The target is RhaR, a bacterial helix-turn-helix transcriptional activator that regulates rhamnose use. The site of interest takes in helical residues from Ala61 to Glu68 and the stretch from His96 to Pro114, part helix and part loop.

Target sequence: MSGSEGRFAEVLAGVTASLGQAHSIDALAERAAMSRRNFTRHFRQATGTSFKQWLLNQRLAHAQGLLEKSAASIDVVAQEAGFGTALSLRQHFRAHLQTSPSAYRKLFRQQLGPVGES

Starting nanobody: QVQLVESGGGSVQAGGSLRLSCAASGYTPSIFLMAWFRQAPGKGDERVAVISRNTGSTNYADSVKGRFTISQDNAKNTVYLQMNSLKPEDTALYYCASWSYSPGGPLEKNWGQGTQVTVSS

The predicted pose of the binder on its target:
């Protein structure tokens, strides 16, 4: 828990726990007791990607989980996962999964019977 | 293209167990869902289990809950179906499916050829 490595891990855990909120690199770097440049470099070394791309991936996974485990509306999913609007969620979902959030939920949760697929 | 190959089928007495495997090859990084389906003689297809590659979350048909477990080894691009307490009505051709995207293209759904499971009373 001590040192800059412990602070960095706590900062990432905090972001993961609050994906619905805005996050800035400058604020996160300050919380980690790092300059922005050192934070960005350390982030790539630890995660293999940029903070922006990492956050998007975390938000997509969180949205997938909400779609899988709840009946929450697409608007609610978008807001809770940090996309703000259903339009934004659909755009990113299509870009990364080539499907809509509603279609993904259906593929994951619903057992369409053998009848009616045609 | 994604290719899916199932294995592990066979004959077993009721109450027995089998473990099926589905190995994916080709352009596998874009797969986001995999599922096991079965087709019994004279019946339509039934999706028995699904797993999310990104979250690890699973869902099951009511007919197999508590008896079947889907799992994955993403390093090997393989999903498994552990089938316990097998019943004669579980007799079917079992096949896997994947959902993936092509860069710049539409959603792709791919099917394996299947592996036969026969459960005798």
């Amino acid at each position: 828990m001590s040192g800059s490595e412990g602070r960095f891990a706590e900062v990432l855990a905090g972001v993961t726990a609050s994906l619905g909120q805005a996050h800035s690199i400058d604020a996160l770097a300050e919380r980690a007791a790092m300059s922005r440049r050192n934070f960005t470099r350390h982030f790539r070394q630890a995660t293999g990607t940029s903070f922006k791309q990492w956050l998007l991936n975390q938000r997509l996974a969180h949205a997938q989980g909400l779609l899988e485990k709840s009946a929450a509306s697409i608007d609610v999913v978008a807001q809770e996962a940090g996309f703000g609007t259903a339009l934004s969620l659909r755009q990113h979902f299509r870009a990364h999964l080539q499907t809509s959030p509603s279609a993904y939920r259906k593929l994951f949760r619903q057992q369409l019977g053998p009848v009616g697929e045609s | 293209q994604v290719q899916l190959v199932e294995s592990g089928g066979g004959s077993v007495q009721a109450g027995g167990s089998l473990r099926l495997s589905c190995a994916a090859s080709g352009y596998t990084p874009s797969i986001f869902l995999m599922a096991w389906f079965r087709q019994a003689p004279g019946k339509g297809d039934e999706r028995v289990a699904v797993i999310s590659r990104n979250t690890g979350s699973t869902n099951y048909a009511d007919s197999v809950k508590g008896r079947f477990t889907i799992s994955q080894d993403n390093a090997k691009n393989t999903v498994y179906l552990q089938m316990n307490s097998l019943k004669p009505e579980d007799t079917a051709l079992y096949y896997c499916a994947s959902w993936s995207y092509s860069p710049g293209g539409p959603l792709e759904k791919n099917w394996g050829q299947g592996t036969q499971v026969t459960v005798s009373s």

Residues are numbered sequentially along each chain, not by an antibody scheme. Every structure and every change in binding here is a prediction, and nothing has been measured. The starting nanobody, our first working design, has no reliably modelled position on the target.

What happens with N54I/T55I in the binder's CDR2? The candidate ranks worse. Two small polar side chains become branched hydrocarbons, offering greasy surface but giving up hydrogen bonding. With no dependable pose before or after, we cannot trace the result to a contact.

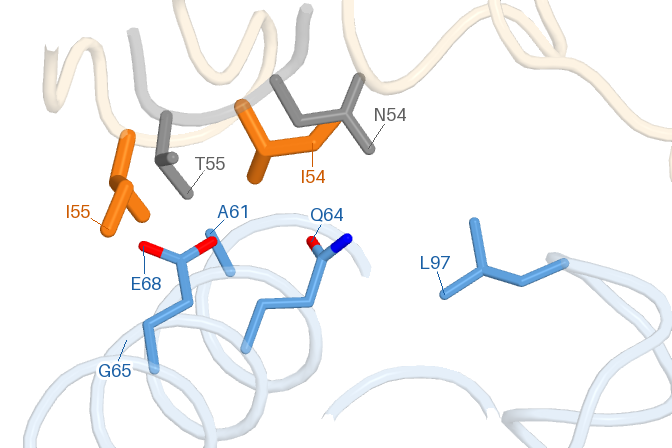
N54I/T55I near target Ala61, Gln64, Gly65 and Glu68, with old side chains gray, new ones orange and target residues blue. Here and below, any dashes link polar atoms that lie close in one sampled model; some don't hold up in repeat predictions, and the text doesn't count them.

And if T55I is paired with a CDR1 mutation, as F32I/T55I? Computed binding goes down. The binder loses an aromatic ring at 32 and a hydroxyl at 55, and remains unplaced. Both candidates so far contain T55I, but neither isolates it.

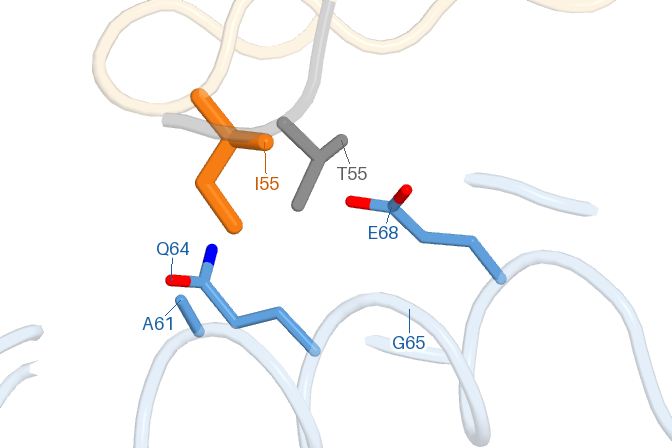
T55I beside target Ala61, Gln64, Gly65 and Glu68.

How does S57Y/L107H fare? It is inferior by the score. The binder's CDR2 gains a large ring and its CDR3 trades leucine for the more polar histidine, with no credible interface to interpret.

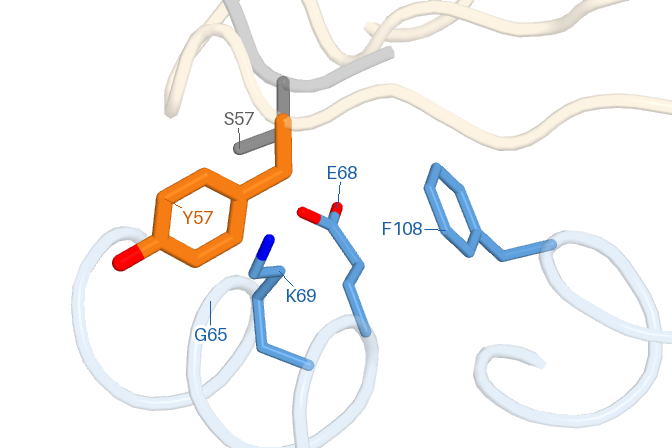
S57Y with target Glu68, Lys69 and Phe108.

What about smaller side chains, with L33V/S52G? The pair is predicted to be harmful. Valine shortens the binder's reach at 33 in CDR1, and glycine removes a hydroxyl at 52 in CDR2. The docking stays uncertain, and so does the cause.

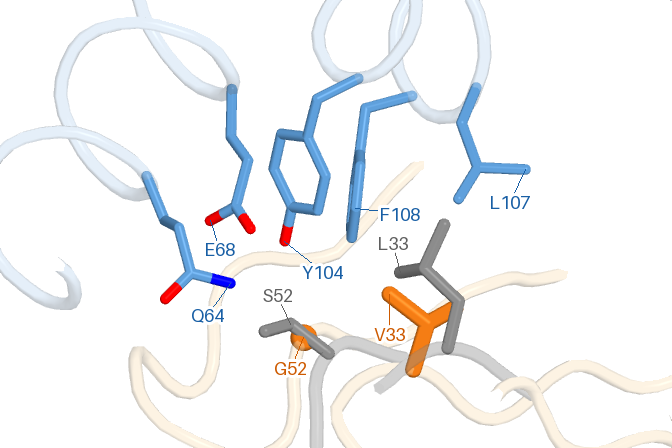
L33V/S52G near target Glu68, Tyr104, Leu107 and Phe108.

Suppose we change two CDR1 neighbors, F32R/L33V? This ranks worse than the start. A hydrophobic pair becomes a long cation and a shorter hydrocarbon, and neither can be assigned a partner on the target.

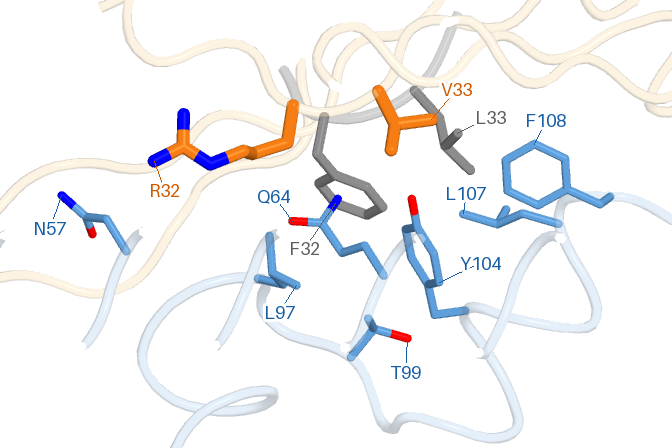
F32R/L33V with target Leu97, Tyr104, Leu107 and Phe108.

What do two rings in CDR2, S57Y/N59W, do? Computed binding falls. Aromatic side chains can bury much surface, but these bring no settled pose, and the starting sequence remains the working design.

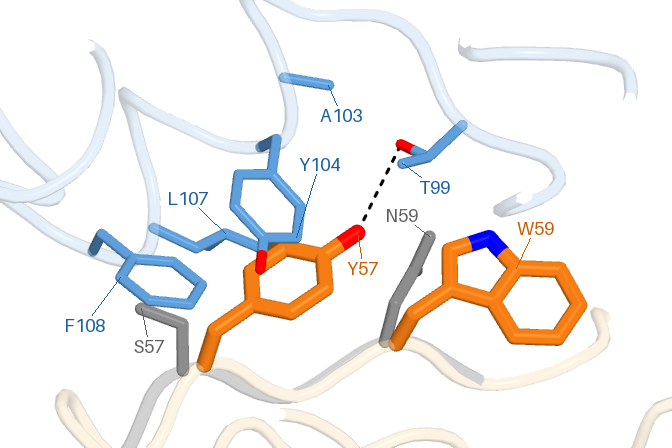
S57Y/N59W near target Tyr104, Leu107 and Phe108, with the old binder laid onto the new pose.

What follows from W99Y/Y101P in CDR3? The candidate ranks far better and becomes the working design. There is now a credible pose, in which binder Tyr99 lies against target Leu107 and binder Pro101 against target Leu97 and Gln98. Both rings offer nonpolar surface suited to leucines. Smaller side chains may fit more easily, and proline may steady the loop, though we cannot divide the credit.

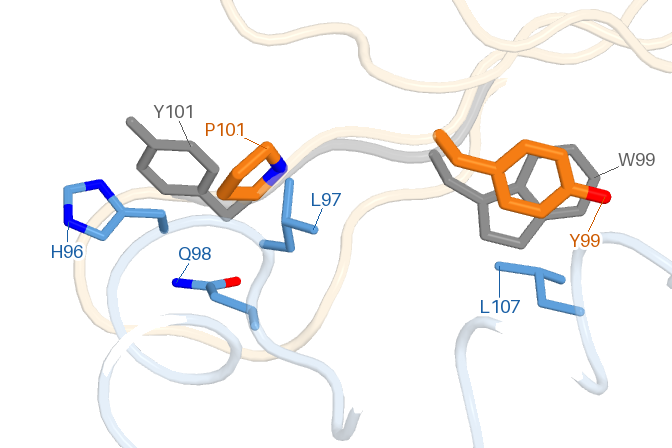
W99Y/Y101P against target Leu97, Gln98 and Leu107.

Where does L33Y/L107F take us? Computed binding drops sharply, and the pose becomes unreliable. Binder Leu33 had nestled against target Tyr104, Leu107 and Phe108, while the binder's own Leu107, in CDR3, only grazed target Leu97, Gln98 and Leu107. A rigid tyrosine may fit that hydrophobic cluster poorly, although the new phenylalanine could also be responsible.

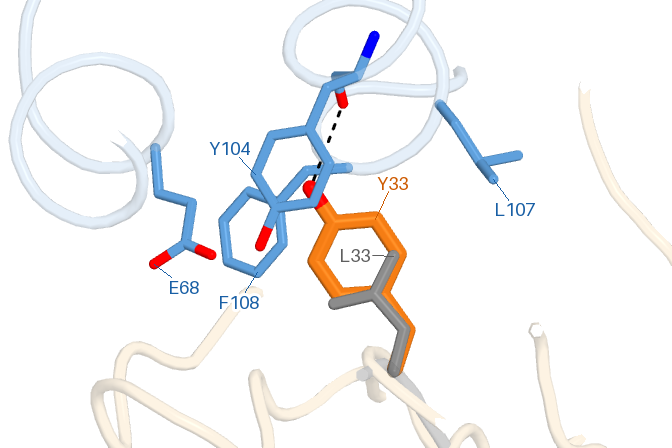
L33Y among target Glu68, Tyr104, Leu107 and Phe108.

How does S57G/P106T compare? It is superior by the score, and both mutations are carried forward. Binder Ser57 had hydrogen-bonded to target Glu68 and leaned on Phe108, whereas glycine only brushes them. In CDR3, binder position 106 moves from a faint touch on target Gln98 to a backbone hydrogen bond with it. Replacing proline frees a backbone NH and relaxes the loop, which may outweigh the bond lost at 57.

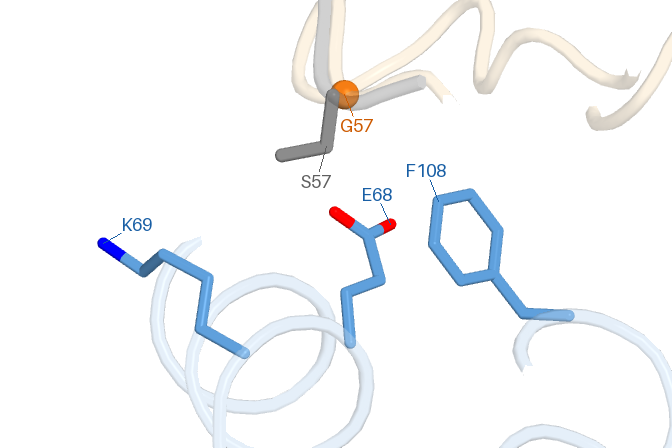
S57G beside target Glu68, Lys69 and Phe108.

What is the effect of N54P/K109V? The pair is predicted to be helpful and joins the working design. Binder Asn54 had rested on target Gln64 and hydrogen-bonded to it, while proline just skims Ala61 and Gln64. Binder Lys109, in CDR3, had grazed target Pro114, and valine finds no lasting partner. The contacts do not explain the gain, though a stiffer CDR2 is one possibility.

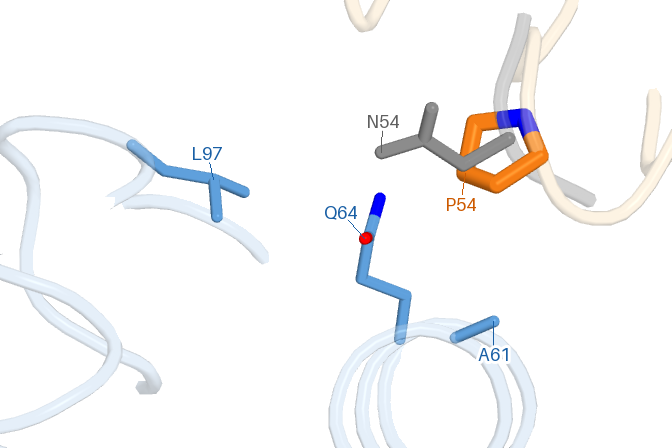
N54P near target Ala61, Gln64 and Leu97.

Now what of L33W/G57V? It ranks far worse, so the working design stands. Binder Trp33 keeps leucine's hydrophobic partners and adds hydrogen bonds to target Glu68 and Tyr104, while binder Val57 presses on target Glu68, Lys69 and Phe108. Elsewhere, binder Thr55 gains packing on target Gly65 but loses it on Glu68, and binder Pro101 reaches target Leu97 as binder Thr106 loses its bond to target Gln98. The added bulk seems to shift the fit, so more local contacts need not mean stronger predicted binding.

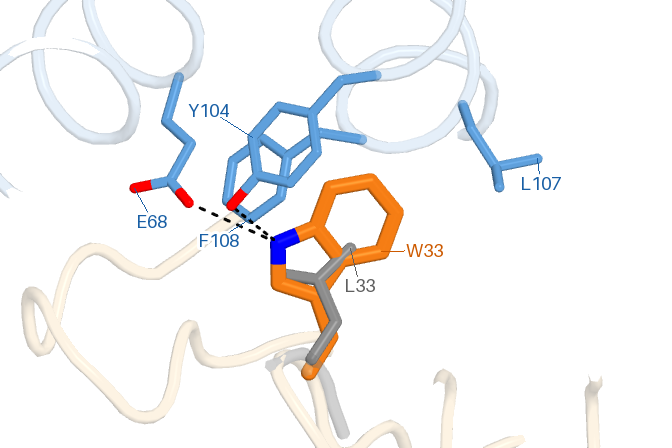
L33W among target Glu68, Tyr104, Leu107 and Phe108.

What happens with L33T/S102L? Computed binding goes down steeply, and no trustworthy pose survives. Threonine is shorter and more polar than binder Leu33, plausibly a poor match for target Tyr104, Leu107 and Phe108. Binder Ser102, in CDR3, had a backbone hydrogen bond to target Gln98, which leucine could in principle keep but might crowd. Either mutation could be the cause.

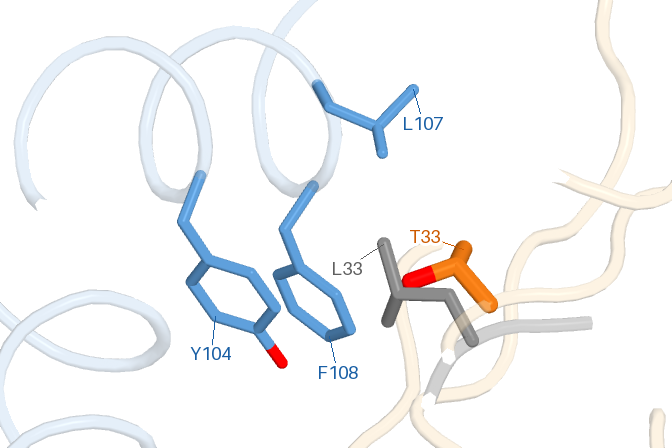
L33T facing target Tyr104, Leu107 and Phe108.

How do two leucines, F32L/T55L, perform? They are inferior by the score. Binder Leu32 still meets target Leu97 and Tyr104, as phenylalanine did. Binder Thr55, however, had packed against target Gln64 and Glu68 and hydrogen-bonded to the glutamate, whereas leucine rests only on Ala61. Neighboring CDR2 residues pick up contacts with target Ala61, Gln64 and Phe108, but binder Thr106 lets go of target Gln98. The lost hydrogen bonds are a likely cost, since leucine has no hydroxyl to offer a carboxylate.

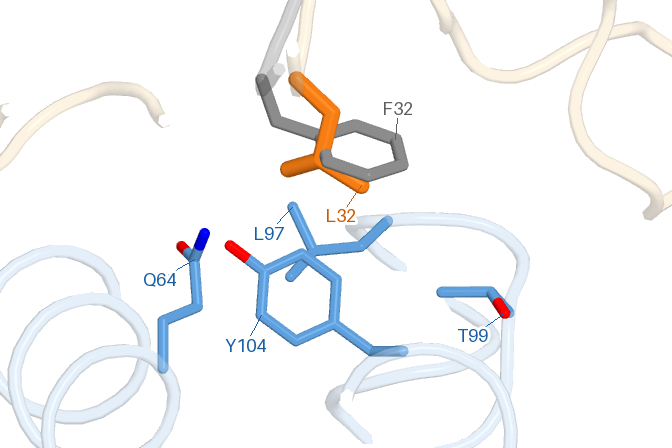
F32L with target Gln64, Leu97, Thr99 and Tyr104.

And L33Y/P54D? This is predicted to be very harmful, and it leaves the binder without a convincing pose. Tyrosine again replaces the leucine at the target's hydrophobic cluster, while aspartate puts a charge, and a freer backbone, where proline skimmed target Ala61 and Gln64. Both L33Y candidates lose the pose, which casts suspicion on tyrosine without proving the case.

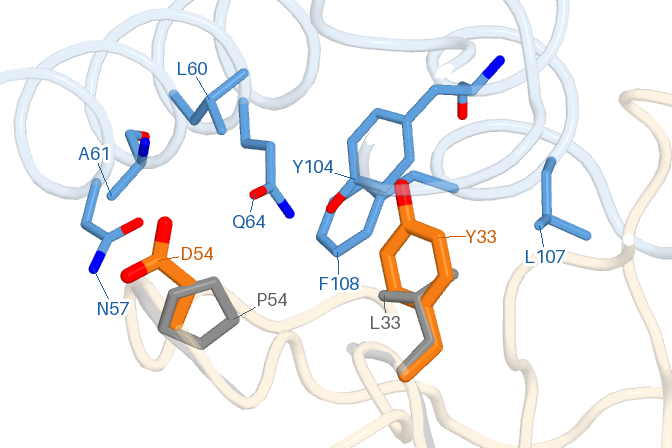
L33Y/P54D near target Ala61, Gln64, Tyr104 and Phe108, with the variant laid onto the earlier design's pose.

What does N59W/Y99V bring? It ranks far below the working design. Binder Asn59 had hydrogen-bonded to the backbone of target Phe108 and Arg109. Tryptophan still lies on Phe108 but keeps only the bond to Arg109. Binder Val99 touches target Leu112 instead of the Leu107 that tyrosine covered. Binder Arg47 and Pro101 gain contacts, but binder Thr106 loses target Gln98. A compact amide probably suits that stretch of backbone better, and valine may be too short to replace the ring.

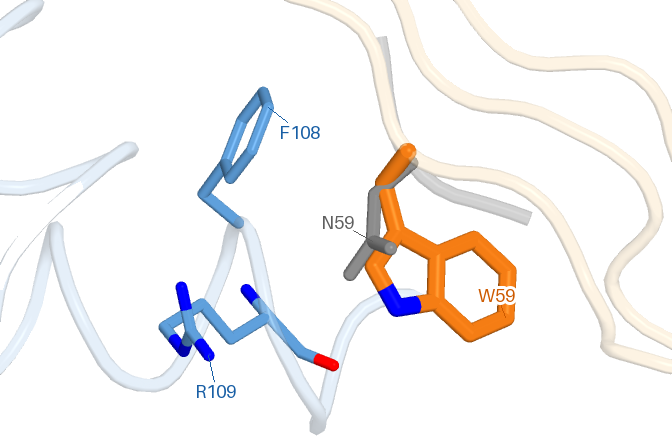
N59W beside target Phe108 and Arg109.

What about two acids in CDR3, P101D/S102D? Computed binding falls a long way, and the binder can no longer be placed with confidence. Binder Pro101 had sat against target Gln98, with binder Ser102 making a backbone hydrogen bond to it. Adjacent carboxylates repel each other and are costly to bury, and losing proline may also loosen the loop.

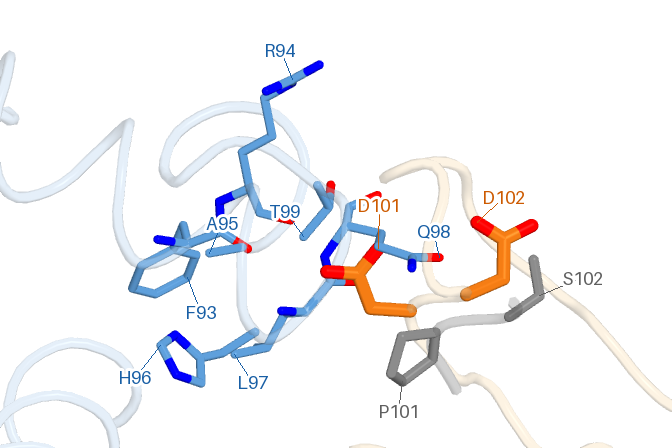
P101D/S102D near target His96, Leu97 and Gln98, with the variant laid onto the earlier design's pose.

How does S52N/G57L turn out? It is far inferior by the score. Binder Ser52 had hydrogen-bonded to target Glu68, but asparagine bonds to Gln64 instead. Binder Leu57 lies on target Gly65, away from the Glu68 and Phe108 that glycine brushed. Binder Thr55 trades its packing on target Gln64 and Glu68 for Ala61, and binder Asn59 loses its bond to target Arg109. The larger side chains appear to push CDR2 out of register.

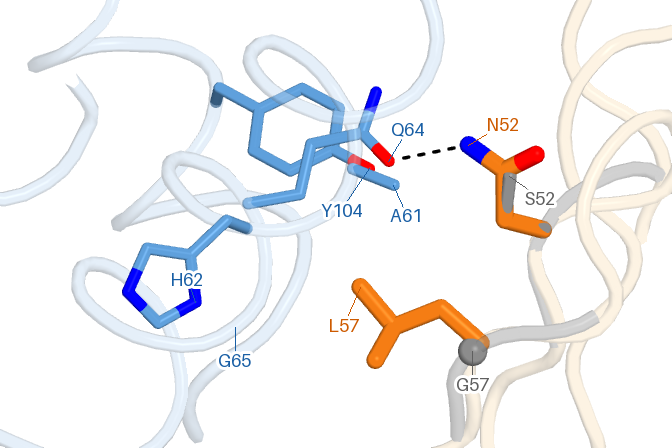
S52N/G57L near target Ala61, Gln64 and Gly65, with the old binder laid onto the new pose.

The best design overall therefore carries N54P/S57G/W99Y/Y101P/P106T/K109V. It ranks far better than the start and has a confidently predicted interface.

Final nanobody: QVQLVESGGGSVQAGGSLRLSCAASGYTPSIFLMAWFRQAPGKGDERVAVISRPTGGTNYADSVKGRFTISQDNAKNTVYLQMNSLKPEDTALYYCASYSPSPGGTLEVNWGQGTQVTVSS

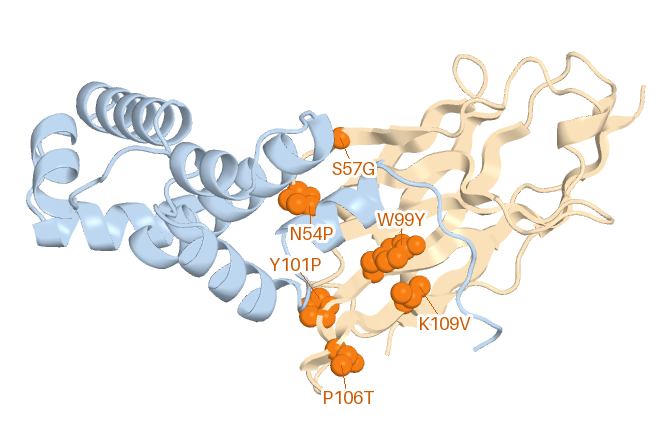
The whole final complex, with the target pale blue, the binder pale orange and side chains that differ from the start as orange spheres.

So what does this target want? The predictions favor well-fitted hydrophobic cover for its Leu97, Tyr104, Leu107 and Phe108, supplied by binder Phe32, Leu33, Val50 and Tyr99, with framework Phe37 on target Leu112. They favor small hydroxyl side chains at binder 52 and 55 for target Glu68. The target backbone from Leu107 to Gln110 takes hydrogen bonds from binder Asn59 and framework Arg47. At target Gln98, the preferred CDR3 has proline at 101 for packing, with Ser102 and Thr106 making backbone hydrogen bonds.

The predictions weigh against replacing binder Leu33 with anything tried here, whether larger or smaller, and against bulk at 57 or 59, hydrocarbons at 55 and acids at 101 and 102. Because every mutation came with a partner, these are leanings drawn from pairs, and they favor a close fit over simply adding contacts.